Target, a spore coat protein U/FanG domain-containing protein: MNRSSILLLSLGPLLLPAATVHGTTTGFIQARLVISAACQIDSGDQPPATLGNPGLMDFGDRGPNWDQPLRTRVDEAGGEGSLQISCTPEVRAFNVRINGGLNGSDGVRRLSNGRETIPYQLAVDPGGNSRYGIGQARAFTIRGTEQIPIPIYGVVVAQPRALPAGLYRDTLRVTLDW

Starting design, a 74-residue minibinder: HITRELLFEVVQYDGETKESYLIKVFRYTDDDGNVEYRYTANNVDSDEISDEEYDIEELEEETLEVILEFIAAA

Predicted complex (target, then binder):
């Protein structure tokens, strides 16, 4: 038992390949856009107004009296056509309310030059038959489109008596709700 | 005896025809309490006003659905 157990360990050069480490990392970017169900007044390329699109109703230049009613339409500011509204597809109906303006009294809207007033009416139709009552809701429904014209017509009754010269104006607030 | 009442008005814009219509919906109630709904429709830009009434079931399906919702809310 027991002999020479001396083992010579010869270490030659170890030819190990250099370890190369490769790694990959992956991440995700979330993209989000939220579109709320809503209506808005179209303003073209102009900055949006706080309450919506300013329109213009212009009865034009007239003499001091007229024997026929004056009629005109509310147009988009810039004069391109009727006032337009865009709604998301799930909005099928909405209400339009128009206030009494700056000079309204006794349920009547009035243009004013600061001293004199001229009564006028707002209607859905050019004949003045279906009115926008002061502060009253006018219901609208939409079929098959995203862009809706809002017909608003102004009518000034015949004025046989001469009125003073000047600029007769009013300012109306239009409210949409859905 | 039949009672006729104007229930509501609505302005409809038709995106296919590009026209707006004033729709008036009437409710007819007989002595037994049976109810029928009829409507008139006139282009808002027309000089002529038609009083012709039609049963609401003659409305196109999408329009009828909306009109029925207004009736239910009336």
């Amino acid at each position: 038992m027991n002999r020479s157990s001396i083992l010579l360990l010869s270490l030659g050069p170890l030819l190990l390949p250099a370890a190369t480490v490769h790694g990959t990392t992956t991440g995700f970017i979330q993209a989000r856009l939220v579109i709320s169900a809503a209506c808005q007044i179209d303003s073209g390329d102009q900055p949006p107004a706080t309450l919506g699109n300013p329109g213009l109703m212009d009865f034009g230049d007239r003499g001091p009296n007229w024997d026929q009613p004056l009629r005109t339409r509310v147009d988009e500011a810039g004069g391109e056509g009727s006032l337009q509204i865009s709604c998301t597809p799930e909005v099928r109906a909405f209400n339009v309310r128009i206030n009494g303006g700056l000079n309204g009294s006794d349920g009547v809207r009035r243009l004013s030059n600061g001293r004199e007033t001229i009564p006028y009416q707002l209607a859905v139709d050019p004949g003045g038959n279906s009115r926008y009552g002061i502060g009253q809701a006018r219901a609208f429904t939409i079929r098959g489109t995203e862009q809706i014209p809002i017909p608003i017509y102004g009518v000034v009754v015949a004025q046989p008596r001469a009125l003073p010269a000047g600029l007769y104006r009013d300012t109306l607030r239009v409210t949409l709700d859905w | 005896h039949i009672t006729r009442e104007l229930l509501f008005e609505v302005v409809q814009y038709d995106g296919e025809t590009k026209e707006s219509y004033l729709i008036k919906v009437f409710r007819y109630t007989d002595d037994d309490g049976n109810v029928e709904y009829r409507y008139t429709a006139n282009n808002v830009d027309s000089d002529e006003i038609s009083d012709e009434e039609y049963d609401i079931e003659e409305l196109e399906e999408e329009t009828l659905e909306v009109i029925l919702e207004f009736i239910a809310a009336a």

The site centred on a target strand running from Arg138 to Arg143. The binder's first strand paired with it through backbone hydrogen bonds from Val11 and Tyr13, extended by Gly15 in the next loop. Binder Val10, Val11 and Tyr13 supplied side-chain packing, while acidic binder residues formed salt bridges with target Arg92, Arg138 and Arg143. All structures and binding effects described here were computed, not measured at the bench. Each trial mutated the incumbent, the best binder design up to that point.

Trial 1, D14S. The predicted binding outlook was neutral. Binder Asp14, on the first strand, had formed a salt bridge with target Arg143, which serine only grazed. That bridge appeared dispensable in this setting, and the starting design stayed.

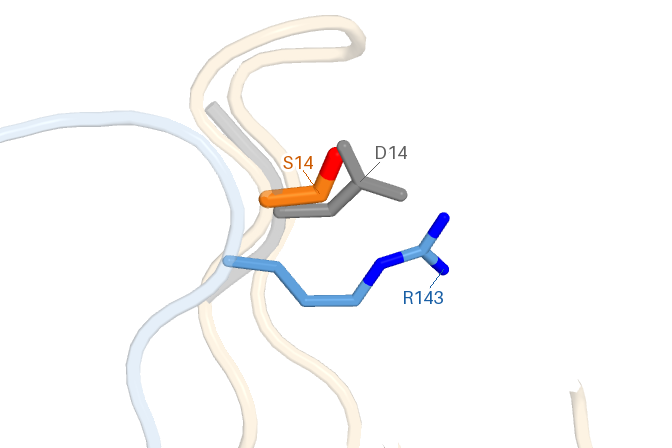
D14S beside target Arg143, with the old side chain in gray, the new one in orange and the target in blue. These views use one predicted model apiece and draw its polar contacts as dashes; the text counts only contacts that most of the models share.

In trial 2, the S20W variant, the binder's modelled hold on the target was stronger. Ser20, on the binder's second strand, had scarcely reached target Pro149, whereas tryptophan lay against Phe140, Ile148, Pro149 and Pro151. The broad indole ring probably helped by covering a hydrophobic patch that serine left open. A binder loop also rearranged its contacts: Val44 traded target Val124 for Asp125 and Asn129, and Asp45 lost its hydrogen bond to target Tyr153 and sat near the like-charged Asp125. S20W was carried forward.

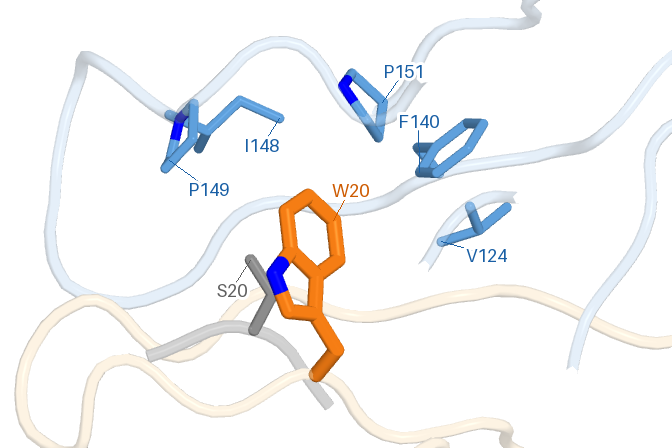
S20W with target Val124, Phe140, Ile148, Pro149 and Pro151.

With E60D/F70R swapped in for trial 3, the design was expected to bind much like the incumbent. At binder loop position 60, the shorter acid preserved both the packing and the salt bridge with target Arg143. In the binder helix, Phe70 had rested on target Ala93 and Ala139, while arginine only brushed Asn95 and Ala139, suggesting that the ring's packing mattered little. Neither mutation was kept.

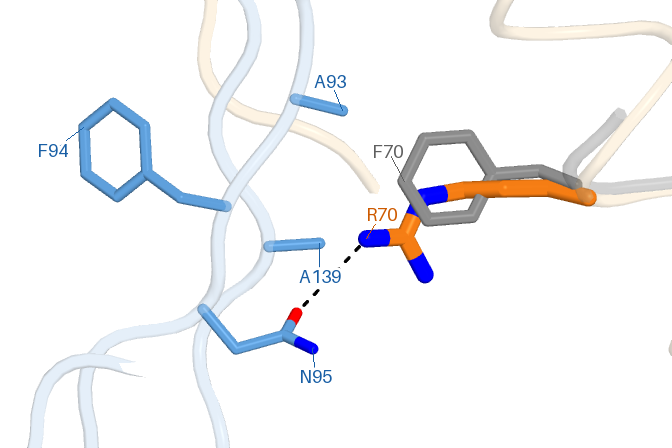
F70R with target Ala93, Phe94, Asn95 and Ala139.

For Q12D/F70M, trial 4, the computed strength of binding grew. Gln12, on the binder's first strand, had simply leaned on target Thr141 and Arg143; aspartate hydrogen-bonded to the threonine and formed a salt bridge with the arginine. Binder Met70 made only faint contact with target Ala139. Elsewhere, binder Tyr13 gained packing with target Ile142, as did binder Asp14 with Arg143, and binder Trp20 hydrogen-bonded to the backbone of target Pro149. Binder Asp45 no longer crowded target Asp125, though binder Val44 lost its bond to Asn129. The new polar contacts at position 12 were a plausible cause, but neither mutation was tested alone. Both entered the incumbent.

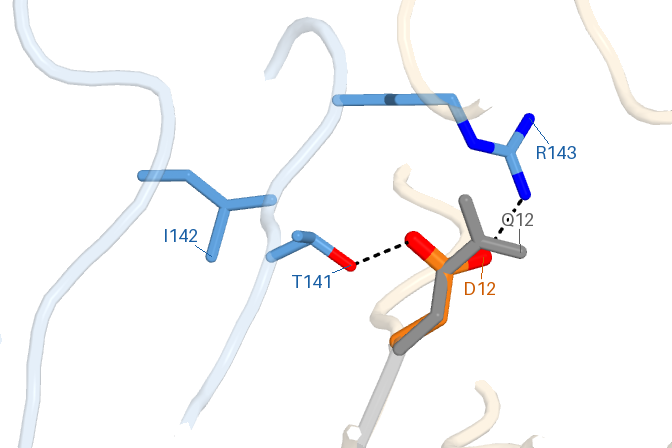
Q12D with target Thr141, Ile142 and Arg143.

Trial 5 assessed D47E/T63D/L68E; the binder was predicted to underperform the incumbent. In the binder helix, Asp63 replaced threonine's hydrogen bond to target Arg143 with a salt bridge. Binder positions 47 and 68 had no lasting target contact before or after. However, binder Tyr13 and Gly15 lost their backbone pairing with Arg143, and binder Glu60 stopped packing against it. The added salt bridge may not have made up for a frayed strand pairing. The set was dropped.

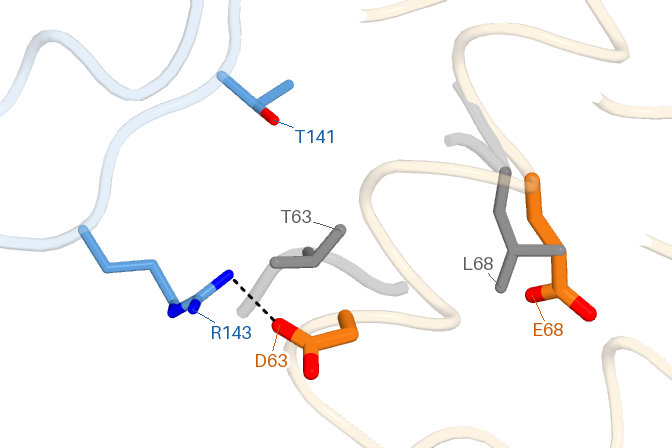
T63D and L68E with target Thr141 and Arg143.

The modelled outcome of trial 6, W20S/I23L/T63D, was a greatly destabilized complex. Returning binder position 20 to serine gave up the hydrophobic patch and the hydrogen bond to target Pro149, and binder Tyr13 came away from target Ile142. Binder Asp63 again bridged to target Arg143, while position 23 stayed clear of the interface. Given trial 2, removing the tryptophan was probably much of the cause, although T63D had now appeared in two losing variants. The incumbent stood.

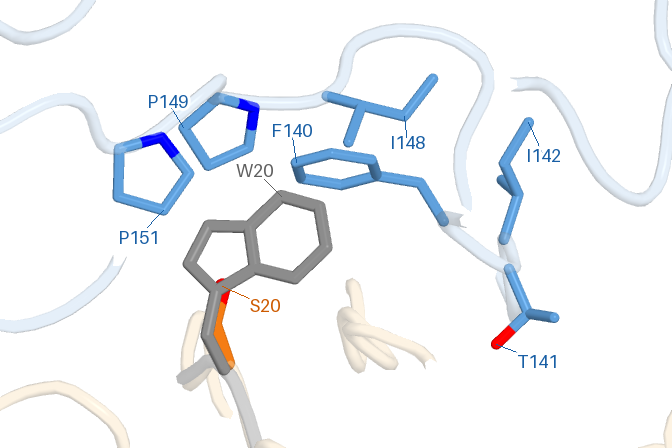
W20S with target Phe140, Thr141, Ile142, Ile148, Pro149 and Pro151.

Trial 7, Y21H. The computed outlook was for little change in binding. Neither tyrosine nor histidine at this position on the binder's second strand engaged the target steadily, which likely explained the indifference. The mutation was not adopted.

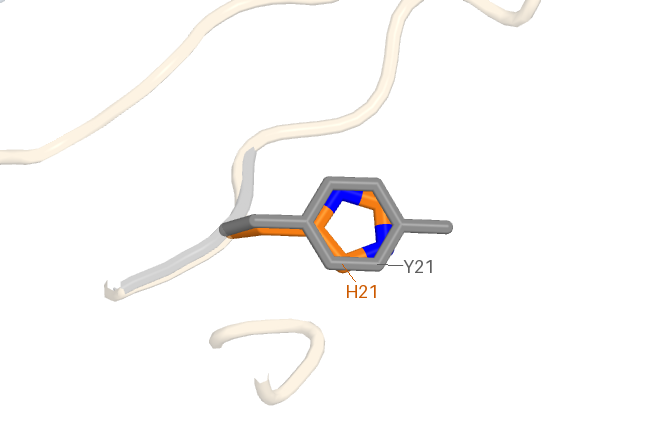
Y21H, with no target residue near enough to be drawn.

In trial 8, the D14V/E60D/E69M variant, the predicted hold on the target was weaker. Binder Val14 lost the aspartate's packing and salt bridge with target Arg143, while binder Asp60 gained a bridge to it. Binder helix position 69 only skimmed target Arg92 in either form. As in trial 5, the backbone-to-backbone bonds from binder Tyr13 and Gly15 to Arg143 disappeared, although Tyr13 found a different hydrogen bond there. Since D14S had been tolerated earlier, disturbed pairing seemed a better explanation than the lost charge alone. Nothing was retained.

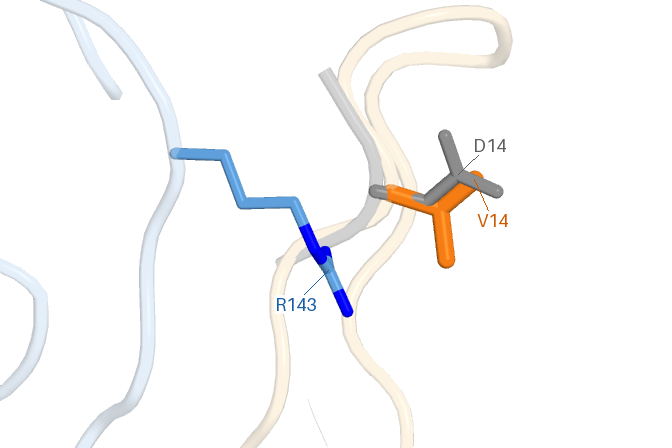
D14V beside target Arg143.

Swapping in Y13Q/D45A for trial 9 gave a far weaker predicted binder. Binder Tyr13 had paired with the backbone of target Thr141 and Arg143 while nestling against Ile142, Ile148 and Pro149, and binder Asp45 had touched target Pro126. The variant could not be placed reliably on the target, so its contacts could not be read. Loss of the aromatic ring was a reasonable suspect, though inseparable here from D45A. The pair was discarded.

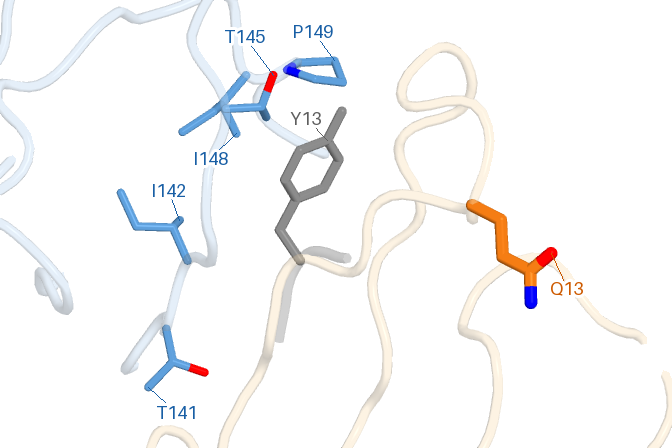
Y13Q, laid onto the earlier design's pose, with target Thr141, Ile142, Thr145, Ile148 and Pro149.

For F26Y, trial 10, the expected strength of binding held steady. This residue on the binder's second strand made no persistent target contact with or without the added hydroxyl. Phe26 remained in the incumbent.

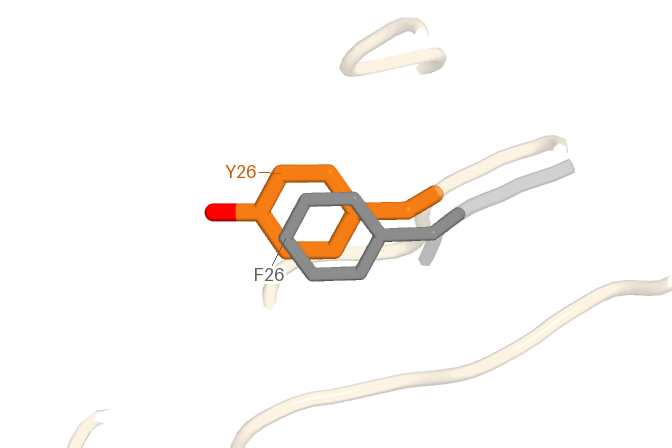
F26Y, with no target residue close enough to show.

Trial 11 assessed Y13N/V44E/E65K; predicted binding fell far below the incumbent's. Binder Asn13 kept only glancing contacts in place of tyrosine's packing and backbone bonds. Binder Glu44 gained a backbone hydrogen bond to target Asn129 but brought a negative charge next to Asp125, and binder Lys65 forfeited the helix's salt bridge with target Arg92. Binder Val10 also let go of target Thr141, and binder Asp14 of Arg143. Any of the three mutations could have contributed, and none was kept.

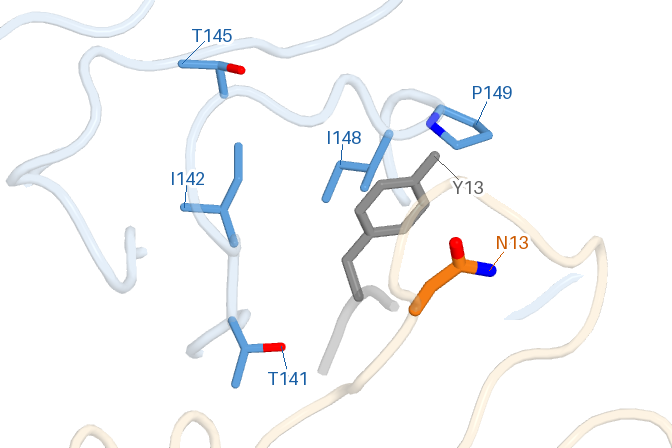
Y13N with target Thr141, Ile142, Thr145, Ile148 and Pro149.

Trial 12, A74V, left the modelled stability of the complex about the same. The binder's last residue had no regular contact with the target as either alanine or valine, so the extra bulk presumably had nothing to cover. The incumbent was unchanged.

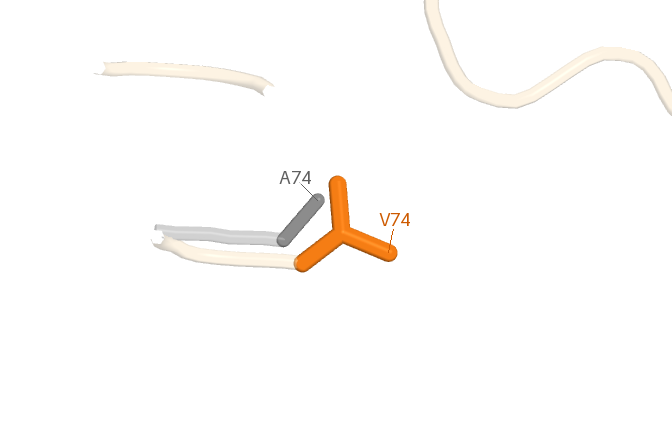
A74V, with no target residue within drawing distance.

Trial 13, K18R/Y21H/D47E. The predicted binding outlook was positive. Lys18, on the binder's second strand, had lacked a stable partner, whereas arginine hydrogen-bonded to the backbone of target Gln147, in a loop. A guanidinium group is well suited to donating to backbone carbonyls. Binder positions 21 and 47 remained outside the interface, and Y21H alone had been neutral, so Arg18 was the likeliest contributor, though it was not isolated. All three mutations were carried forward.

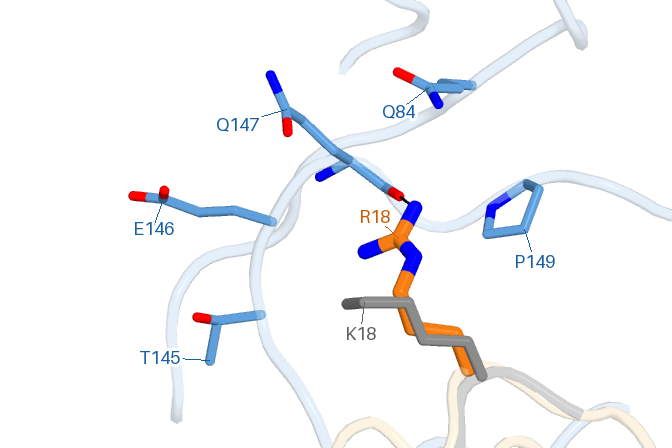
K18R with target Gln84, Thr145, Glu146, Gln147 and Pro149.

In trial 14, the R18I variant, the binder's computed hold was weaker. Isoleucine, shorter and without a side-chain donor, lost the bond to target Gln147 and found no replacement, although binder Val44 regained contact with target Val124. This single mutation supported the inference that the arginine's hydrogen bond was useful. Arg18 stayed.

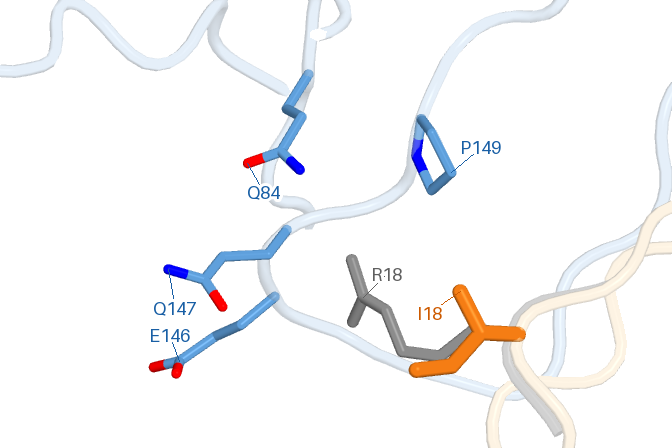
R18I with target Gln84, Glu146, Gln147 and Pro149.

With Y13V/E62K swapped in for trial 15, the design ended up a much weaker binder in the prediction. Binder Val13 preserved the backbone pairing and touched target Phe140, Ile142 and Ile148, but no longer Pro149. In the binder helix, Lys62 lost the contact that glutamate had made with target Arg143, perhaps through charge repulsion. Binder Trp20 lost its packing with target Phe140 and its bond to Pro149, and binder Val10 parted from target Thr141. Strand pairing alone therefore seemed insufficient, though the blame could not be divided between the mutations. Both were rejected.

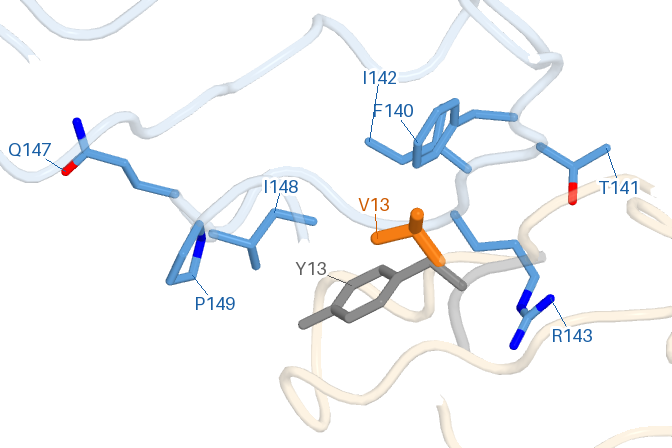
Y13V with target Phe140, Thr141, Ile142, Arg143, Gln147, Ile148 and Pro149.

For V10M, trial 16, the predicted strength of binding shrank sharply. Val10, on the binder's first strand, had sat against target Ala139, Phe140 and Thr141, and methionine kept all but Phe140. Binder Tyr13 and Met70 even gained packing, with target Thr145 and Ala139 respectively. These modest shifts did not explain so large a drop; possibly the beta-branched valine supported the strand better than flexible methionine did. Val10 was retained.

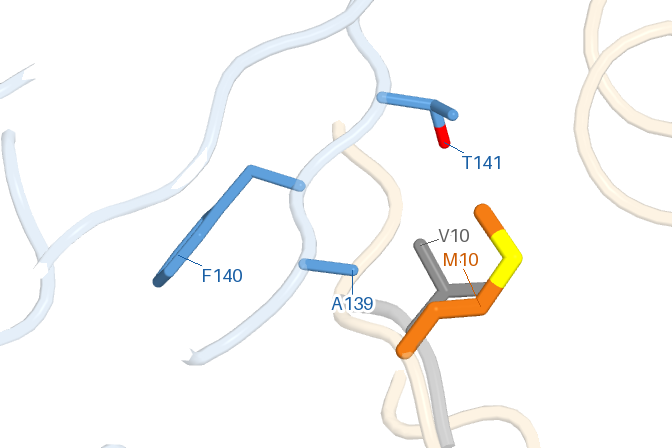
V10M with target Ala139, Phe140 and Thr141.

The best design overall came from trial 13 and carried Q12D/K18R/S20W/Y21H/D47E/F70M. It was predicted to bind far better than the start, with a confidently modelled interface.

Final sequence: HITRELLFEVVDYDGETREWHLIKVFRYTDDDGNVEYRYTANNVDSEEISDEEYDIEELEEETLEVILEMIAAA

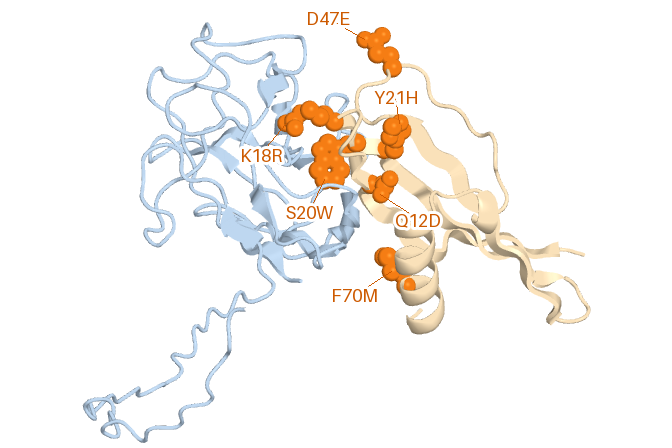
The whole final complex, with the target in pale blue, the binder in pale orange and side chains that differ from the start as orange spheres.

Taken together, the predictions favored a binder strand paired with the target backbone from Ala139 to Arg143, through binder Val11, Tyr13 and Gly15, with a compact, branched valine at position 10. They favored large aromatics over target Phe140, Ile142, Ile148, Pro149 and Pro151. Binder Trp20 helped by itself, and every variant lacking Tyr13 fared far worse, although each carried other mutations. Around that core, the preferred design had a long hydrogen-bond donor, Arg18, reaching the backbone of target Gln147, and acids facing the target's arginines: binder Asp12 and Asp14 at Arg143, Glu9 at Arg138 and Glu65 at Arg92.

Binder positions 21, 26, 70 and 74 tolerated the substitutions tried, as did position 14 with serine. The predictions argued against shrinking either aromatic, placing methionine at position 10 or removing the donor at position 18. With less certainty, they also disfavored like charges facing each other and new salt bridges to target Arg143 that came at the expense of backbone pairing.